# Design review: a nanobody against an RpoH/Rpb5 domain protein

The target was the DNA-directed RNA polymerase subunit RpoH/Rpb5 C-terminal domain-containing protein.

Target sequence: MIDVKKHFLVPECEIISEKEKEELFKKYGKSLKRYPKIFSTDPLVRAIGAKVGDIIKIYRKEPHLKKTKTIYYRVVVEAK

Starting nanobody, numbered sequentially: QVQLQESGGGLVQPGGSLRLSCAASGFISSSDVMSWVRQAPGEGREWVSSIRLDGGDKYYADSVKGRFTIARDNVKNTLYLLMDSLKSDDTAVYYCARYRSRRRGKFSWGQGTQVTVSS

This is the structural model for those sequences.
């Protein structure tokens, strides 16, 4: 059976806790310019119920890595 | 594990109304987000609406805002989408989804219910 392309799926992700947010800030700093942004109006943000100030931790499967997922962070910011 | 079953789809004329239901069985946490997502023929999936279960905050895509209302019955563990002023562009399979936003995970999806808006 041919696996239909899965680009329609919301990625595996979570909204990190305040504790994990603090740990992230200790490691990489508090400057939000160091964190990739995602707008509060983005369909992903709205679909998972994230709010401005939340950090979304995204797990992406790399095509060339069998079971390893790369972690990406996005800081939710206000649109306009 | 959660199981989701949509119902309430059908054929309606433009300007008409429908209420979609999603019955959930299995564990649902107050930290979960329930959503409606639709897919028109030959199109990608489009997020429609979400509701946070820990406070009831509701979100809508711009294309449906003012026309659709998401609601939840906590006692019956049922999610609703009240659709008013339906247009031909609303024709799609509508899926109910559950997301565990406070845990590493993916959406759990239902099987979908067809909504057809045609004169």
């Amino acid at each position: 059976m041919i696996d239909v392309k899965k680009h329609f799926l919301v990625p595996e992700c979570e909204i990190i806790s305040e504790k994990e947010k603090e740990e992230l800030f200790k490691k990489y700093g508090k400057s939000l310019k160091r964190y990739p942004k995602i707008f509060s109006t983005d369909p992903l943000v709205r679909a998972i119920g994230a709010k401005v100030g939340d950090i979304i931790k995204i797990y992406r499967k790399e095509p060339h890595l069998k079971k390893t997922k790369t972690i990406y962070y996005r800081v939710v910011v206000e649109a306009k | 594990q959660v199981q989701l079953q949509e119902s309430g789809g059908g054929l309606v004329q433009p300007g008409g109304s429908l209420r979609l239901s999603c019955a959930a069985s299995g564990f649902i946490s107050s930290s979960d987000v329930m959503s409606w997502v639709r897919q028109a023929p030959g199109e990608g999936r489009e997020w429609v609406s979400s509701i946070r279960l820990d406070g009831g905050d509701k979100y809508y895509a711009d294309s449906v805002k003012g026309r659709f209302t998401i609601a939840r019955d906590n006692v019956k563990n049922t999610l609703y989408l009240l659709m008013d002023s339906l247009k031909s562009d609303d024709t799609a399979v509508y899926y109910c989804a559950r997301y565990r936003s406070r845990r590493r995970g993916k959406f759990s999806w239902g099987q979908g219910t067809q909504v057809t808006v045609s004169s």

All structures and binding effects here were computed, not measured, and should be read as predictions.

## CDR2 and the target's Arg46–Gly49 stretch

Tyrosine in place of the binder's Ser50 and arginine in place of its Ser101 — predicted call: worse than the starting design. Ser50 in CDR2 had hydrogen-bonded to the backbone of target Arg46, while Ser101 in CDR3 had paired backbones with target Ile15. The mutant could not be placed reliably, so crowding by the tyrosine ring was only a possible cause.

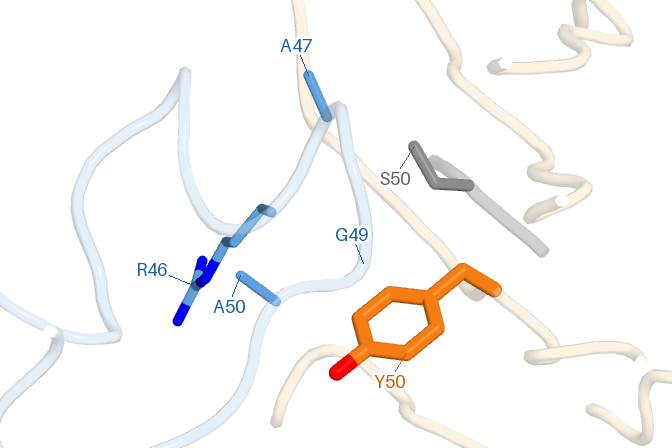
Tyrosine in place of Ser50 near target Arg46, Ala47 and Gly49, with the old side chain gray, the new one orange and target residues blue. Throughout, dashed lines are the polar contacts of just the one model drawn; the text follows the consensus of the predictions, so the two can differ.

Scored glutamine in place of both Ser50 and Tyr59 in CDR2. Verdict: a predicted loss. No dependable structure emerged, but the substitutions lengthened a small hydrogen-bonding side chain and removed a ring that had rested against target Arg46. Either could have mattered.

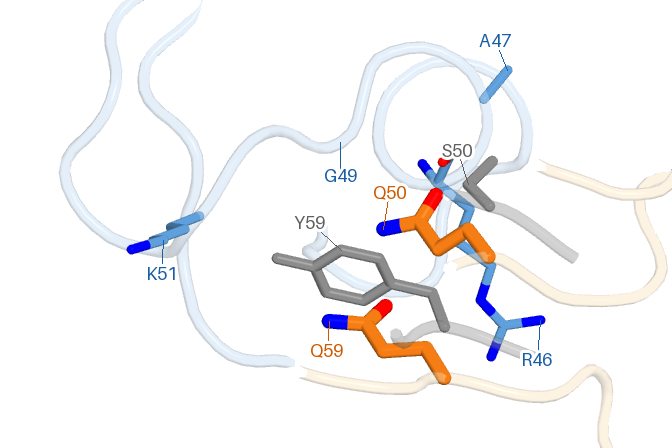
Glutamines in place of binder Ser50 and Tyr59, near target Arg46, Ala47 and Lys51.

Bearing threonine in place of Val33 and arginine in place of Lys106, the binder was predicted to bind about as strongly as before. In CDR1, threonine kept valine's contact with target Ile48, hydrogen-bonded to its backbone and reached target Gly49. In CDR3, arginine turned a contact with target Glu12 into a salt bridge, perhaps offset by repulsion from target Lys69. Neither substitution was kept.

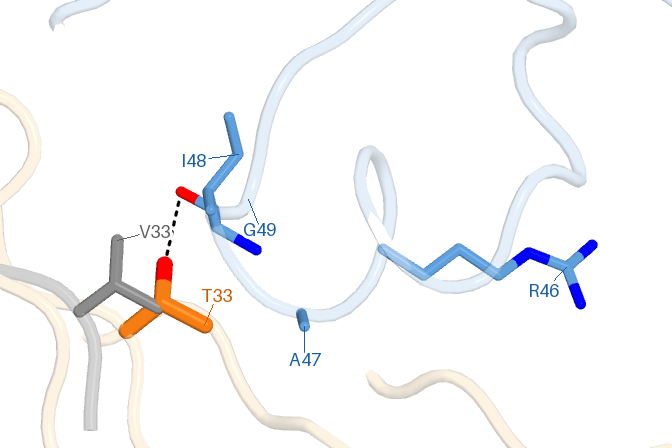
Threonine in place of Val33, beside target Ile48 and Gly49.

Lysine in place of Ser50 and asparagine in place of Arg103 — predicted call: worse. Arg103 had only grazed target Cys13 and Glu14, so suspicion fell on fitting a long, charged lysine where serine had met the target backbone. The binding geometry was too uncertain to confirm this.

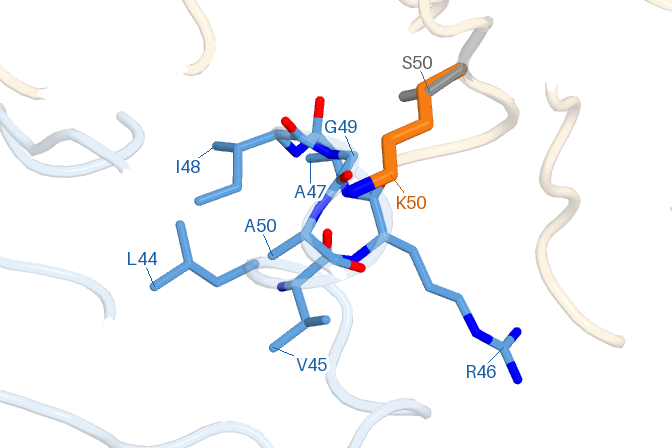
Lysine in place of Ser50, overlaid on the earlier pose near target Arg46 and Ala47.

Scored proline in place of Arg100 and arginine in place of Lys106. Verdict: a computed loss. Arg100 had no lasting target contact, and Lys106 had lain against target Glu12. The mutant's placement was unresolved, but since Arg106 had been tolerated alongside Thr33, proline may have distorted CDR3.

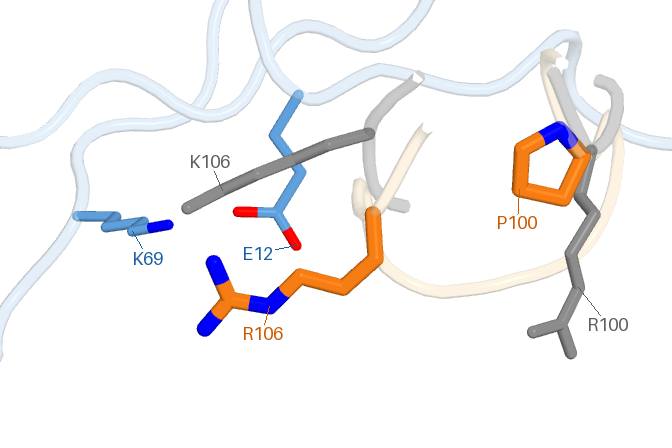
Proline in place of Arg100 and arginine in place of Lys106, overlaid on the earlier pose with target Glu12 and Lys69.

With threonine in place of Val33 and serine in place of Lys106, the binder was predicted to bind more strongly. Threonine extended valine's contact with target Ile48 to the flanking Ala47 and Gly49, while serine let go of target Glu12. Elsewhere, Phe107 reached target Ile48, though Asp57 lost its salt bridge to target Lys51 and Ser101 its backbone bond to target Ile15.

The earlier Thr33 mutant differed only at position 106, so serine suited that site better than arginine, possibly by removing positive charge near target Lys69. This mutant became the working design.

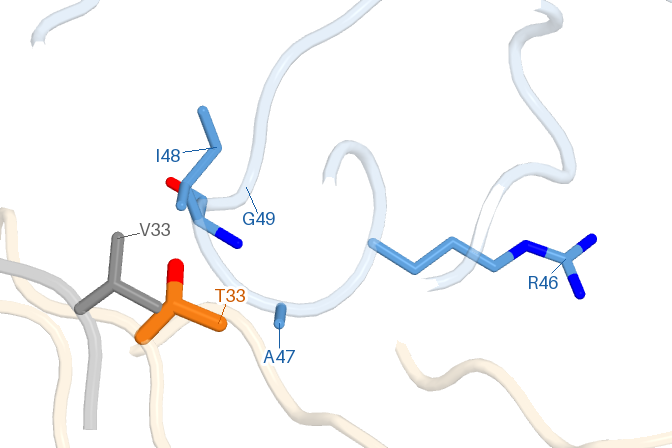
Threonine in place of Val33, with target Ala47, Ile48 and Gly49.

## The hydrophobic patch around target Ile48 and its rim

Asparagine in place of Thr33 and arginine in place of Tyr99 — predicted call: far worse. Both original residues had touched target Ile48, and Tyr99 in CDR3 had also hydrogen-bonded to the backbone of target Cys13. No reliable complex resulted; an amide and a charge probably suited this nonpolar patch poorly.

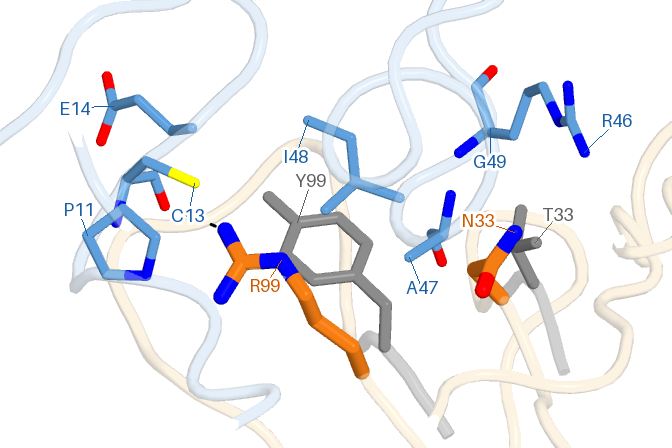
Asparagine in place of Thr33 and arginine in place of Tyr99, near target Cys13 and Ile48.

Scored glycine in place of Arg52 and tyrosine in place of Phe107. Verdict: a large predicted loss. Arg52 had lain along target Gly49 and Lys51, bonding to the former's backbone, while Phe107 had covered target Val10, Ala47 and Ile48. Glycine removed a side chain and tyrosine brought a hydroxyl to a greasy site, but without a trustworthy structure either explanation remained tentative.

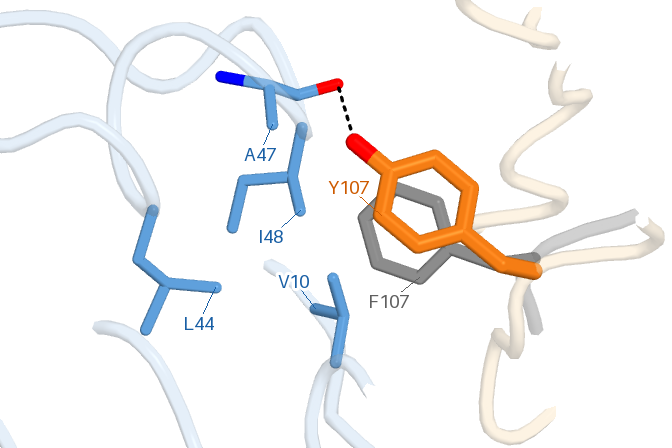
Tyrosine in place of Phe107, near target Val10, Ala47 and Ile48.

Carrying valine in place of Thr33 and aspartate in place of Ser50, the binder was expected to bind far less strongly. Its orientation was uncertain. Valine had served at target Ile48 in the starting design, making aspartate the likelier problem: a carboxylate cannot donate a hydrogen bond to a backbone carbonyl as serine can.

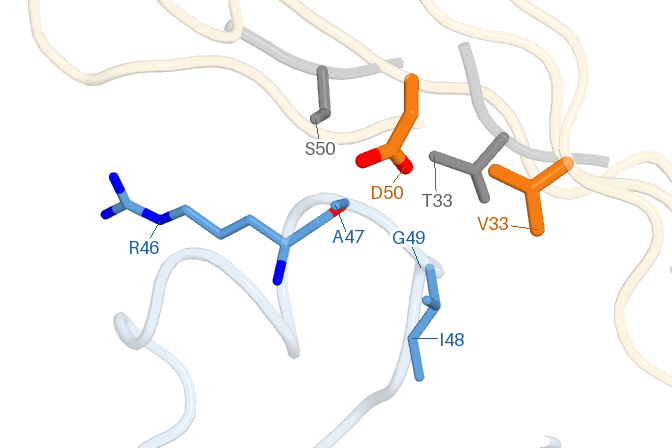
Valine in place of Thr33 and aspartate in place of Ser50, along target Arg46 to Gly49.

Glycine in place of the binder's Tyr59 and glutamate in place of its Tyr99 — predicted call: far worse. The substitutions stripped away the rings lying on target Arg46 and on target Cys13 and Ile48. Lost packing was a plausible cause, although the mutant gave no credible complex to inspect.

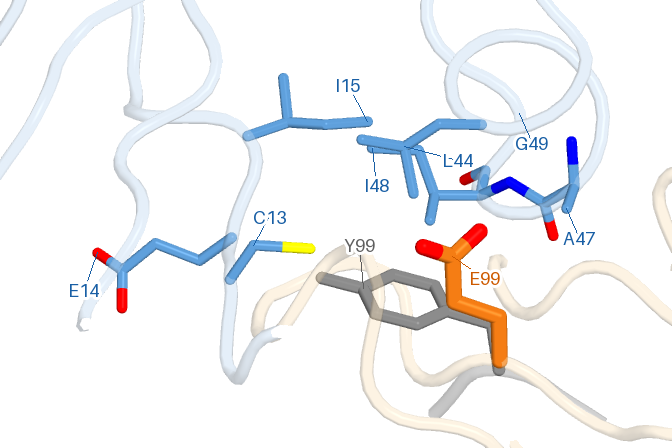
Glutamate in place of Tyr99, overlaid on the earlier pose near target Cys13 and Ile48.

Scored valine in place of Tyr99, phenylalanine in place of Arg104 and isoleucine in place of Phe107. Verdict: a large computed loss. Phenylalanine could not reproduce Arg104's salt bridge to target Glu12, and the smaller branched residues may have covered target Val10 and Ile48 poorly. The new contacts could not be established.

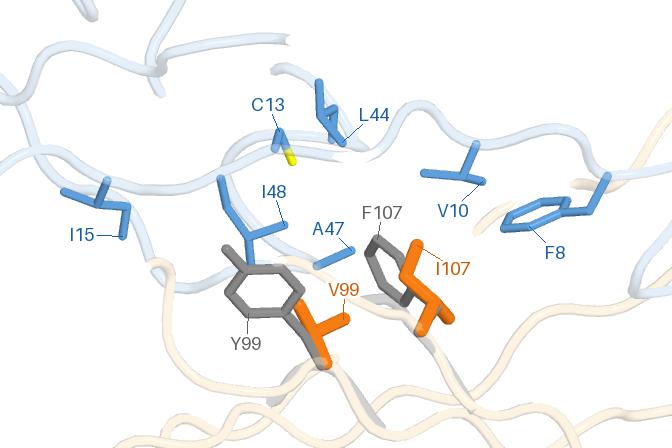
Valine in place of Tyr99 and isoleucine in place of Phe107, overlaid on the earlier pose near target Val10, Cys13 and Ile48.

Bearing valine in place of Thr33, asparagine in place of Arg52 and glutamate in place of Gly55, the binder was predicted to bind less strongly. Thr33 and Arg52 had both touched target Gly49, whereas Gly55 had made no stable contact. The shorter asparagine may have fallen short of the target, though the modelling settled on no clear arrangement.

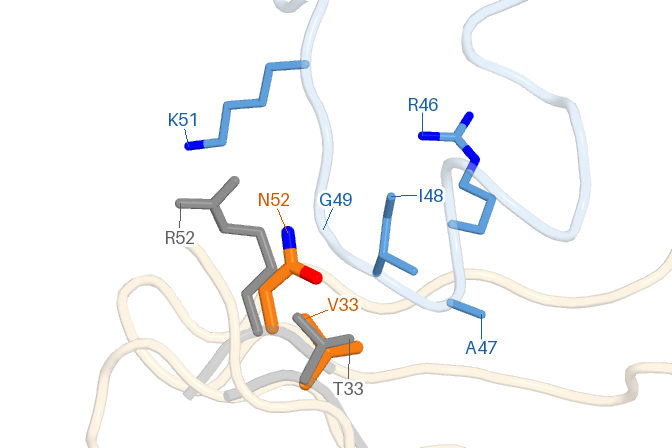
Valine in place of Thr33 and asparagine in place of Arg52, near target Gly49 and Lys51.

Valine in place of Thr33, glutamate in place of Gly55 and arginine in place of Ser106 — predicted call: far worse. Of the replaced residues, only Thr33 had consistently touched the target, and the mutant could not be positioned with confidence. The contacts did not explain so large a drop.

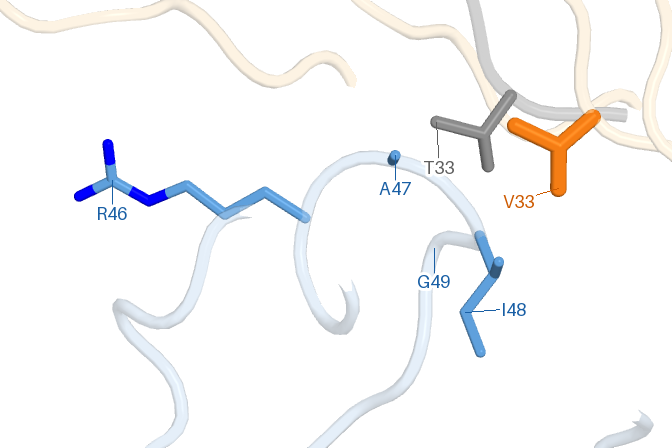
Valine in place of Thr33, beside target Ala47, Ile48 and Gly49.

## CDR3 along the target's Cys13–Ile15 strand

Scored alanine in place of Arg103, leucine in place of Arg104 and tyrosine in place of Phe107. Verdict: a predicted loss. Alanine gave up contact with target Glu14. Leucine still touched target Glu12 and Tyr59, but the salt bridge and the backbone hydrogen bond to target Glu14 were gone. Tyrosine kept target Val10 while trading target Ala47 and Ile48 for Phe8. Together these losses apparently outweighed any relief of repulsion from target Lys57 and Lys69.

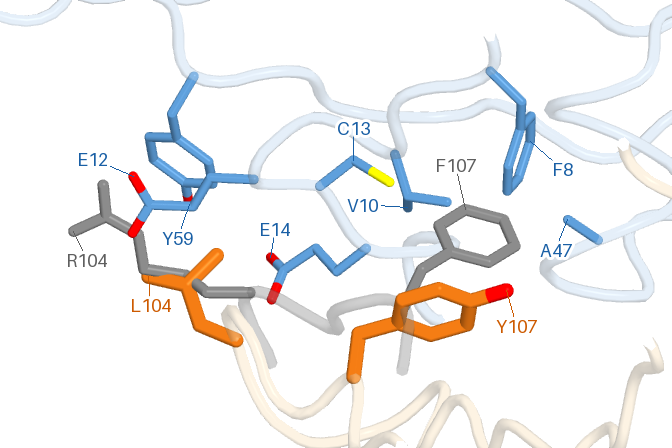
Leucine in place of Arg104 and tyrosine in place of Phe107, with target Phe8, Val10, Glu12 and Tyr59.

With phenylalanine in place of Tyr99 and lysine in place of Gly105, the binder's modelled strength was essentially unchanged. Both positions lost hydrogen bonds to the backbone of target Cys13. In exchange, phenylalanine added contact with target Glu14 and Ile15, and lysine leaned on target Glu12. Broader packing may have balanced the lost bonds, and the working design stayed as it was.

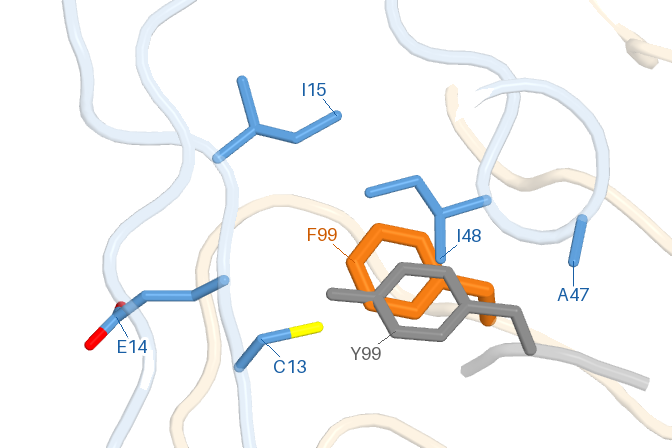
Phenylalanine in place of Tyr99, among target Cys13, Glu14, Ile15 and Ile48.

Glutamate in place of Ser50 and asparagine in place of Arg103 — predicted call: far worse. In the working design, Arg103 had rested on target Glu14. No convincing complex was found, but the outcome fitted the idea that position 50 had little room beside the target helix.

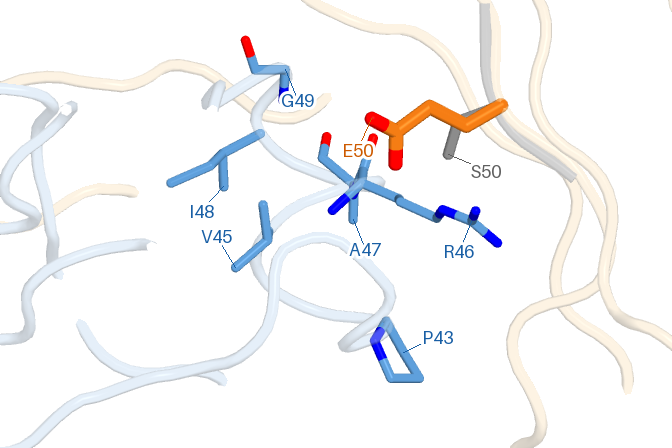
Glutamate in place of Ser50, overlaid on the earlier pose near target Arg46 and Ala47.

Scored arginine in place of Ser101 and glycine in place of Arg102. Verdict: a predicted gain. Ser101 had by now no persistent contact, whereas arginine lay across target Ile15 and formed a salt bridge with target Asp54, using both its hydrocarbon stem and its charged tip. Position 102 only brushed target Glu14 before and after, though glycine may have helped the loop adjust. Both substitutions entered the working design. Arg101's earlier poor showing may therefore have reflected the accompanying Tyr50.

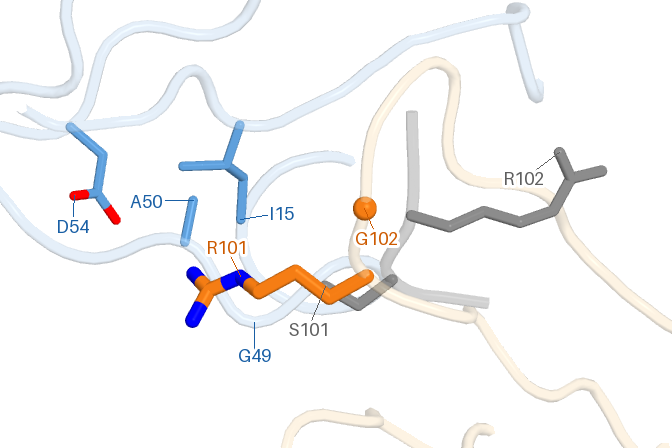
Arginine in place of Ser101 and glycine in place of Arg102, with target Ile15 and Asp54.

Bearing isoleucine in place of Ser35, threonine in place of Lys58 and phenylalanine in place of Tyr99, the binder was predicted to bind more strongly. Phenylalanine surrendered the hydrogen bond to target Cys13 but packed along target Cys13 to Ile15 as well as Ile48. Ile35 in CDR1, like serine, only skimmed the helix, and position 58 still made no steady contact.

The binder also shifted: framework Arg45 moved its backbone pairing from target Phe8 to Val10, Glu46 met target His7, and Thr33 hydrogen-bonded to the backbone of target Ile48. Phe99 had been neutral alongside Lys105, and no single substitution could be credited here. All three were kept.

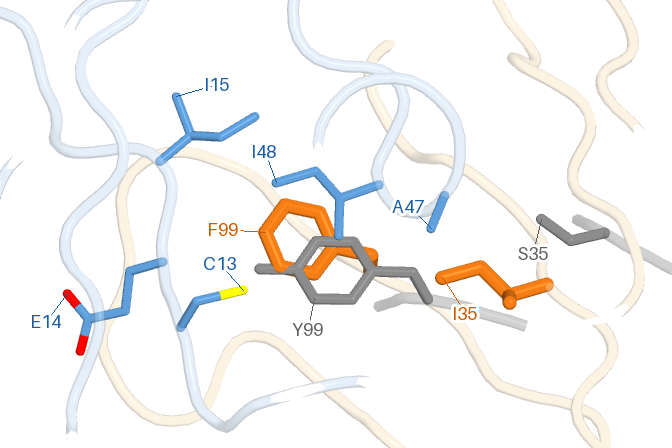
Phenylalanine in place of Tyr99 and isoleucine in place of Ser35, near target Cys13, Ile15, Ala47 and Ile48.

## The whole interface

That mutant was the best overall, carrying Thr33, Ile35, Thr58, Phe99, Arg101, Gly102 and Ser106. It was predicted to be far better than the start, with moderate confidence in its interface.

Final sequence: QVQLQESGGGLVQPGGSLRLSCAASGFISSSDTMIWVRQAPGEGREWVSSIRLDGGDTYYADSVKGRFTIARDNVKNTLYLLMDSLKSDDTAVYYCARFRRGRRGSFSWGQGTQVTVSS

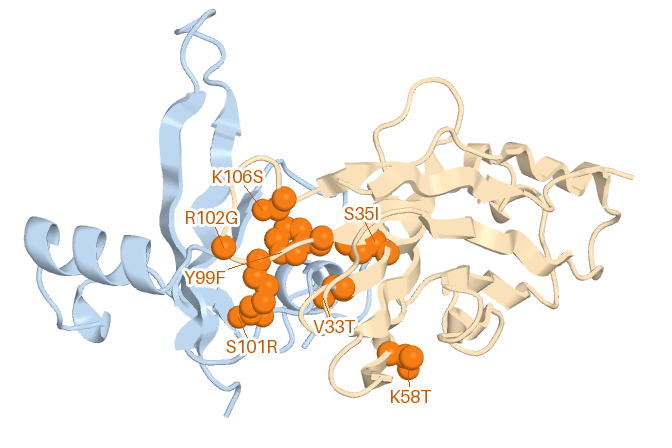
The final complex, with the target pale blue, the binder pale orange and side chains that differ from the start as orange spheres.

The predictions favored aromatic rings at binder positions 99 and 107, finally both phenylalanine, over target Val10, Cys13, Ile15 and Ile48. Along the target's Arg46–Lys51 stretch, they favored small hydroxyl residues at 33 and 50, supported by the binder's Trp47, Arg52 and Tyr59. At the edge, the preferred combination was Arg101 reaching target Asp54, Gly102 pairing backbones with target Ile15, Arg104 retained beside target Glu14, and a small neutral residue at 106.

They disfavored mutants with larger or charged residues at 50, charged or nonaromatic residues at 99, shorter side chains at 52 or 59, or replacements for Arg104 or Phe107. Because every mutant combined substitutions, these position-by-position preferences remained inferences.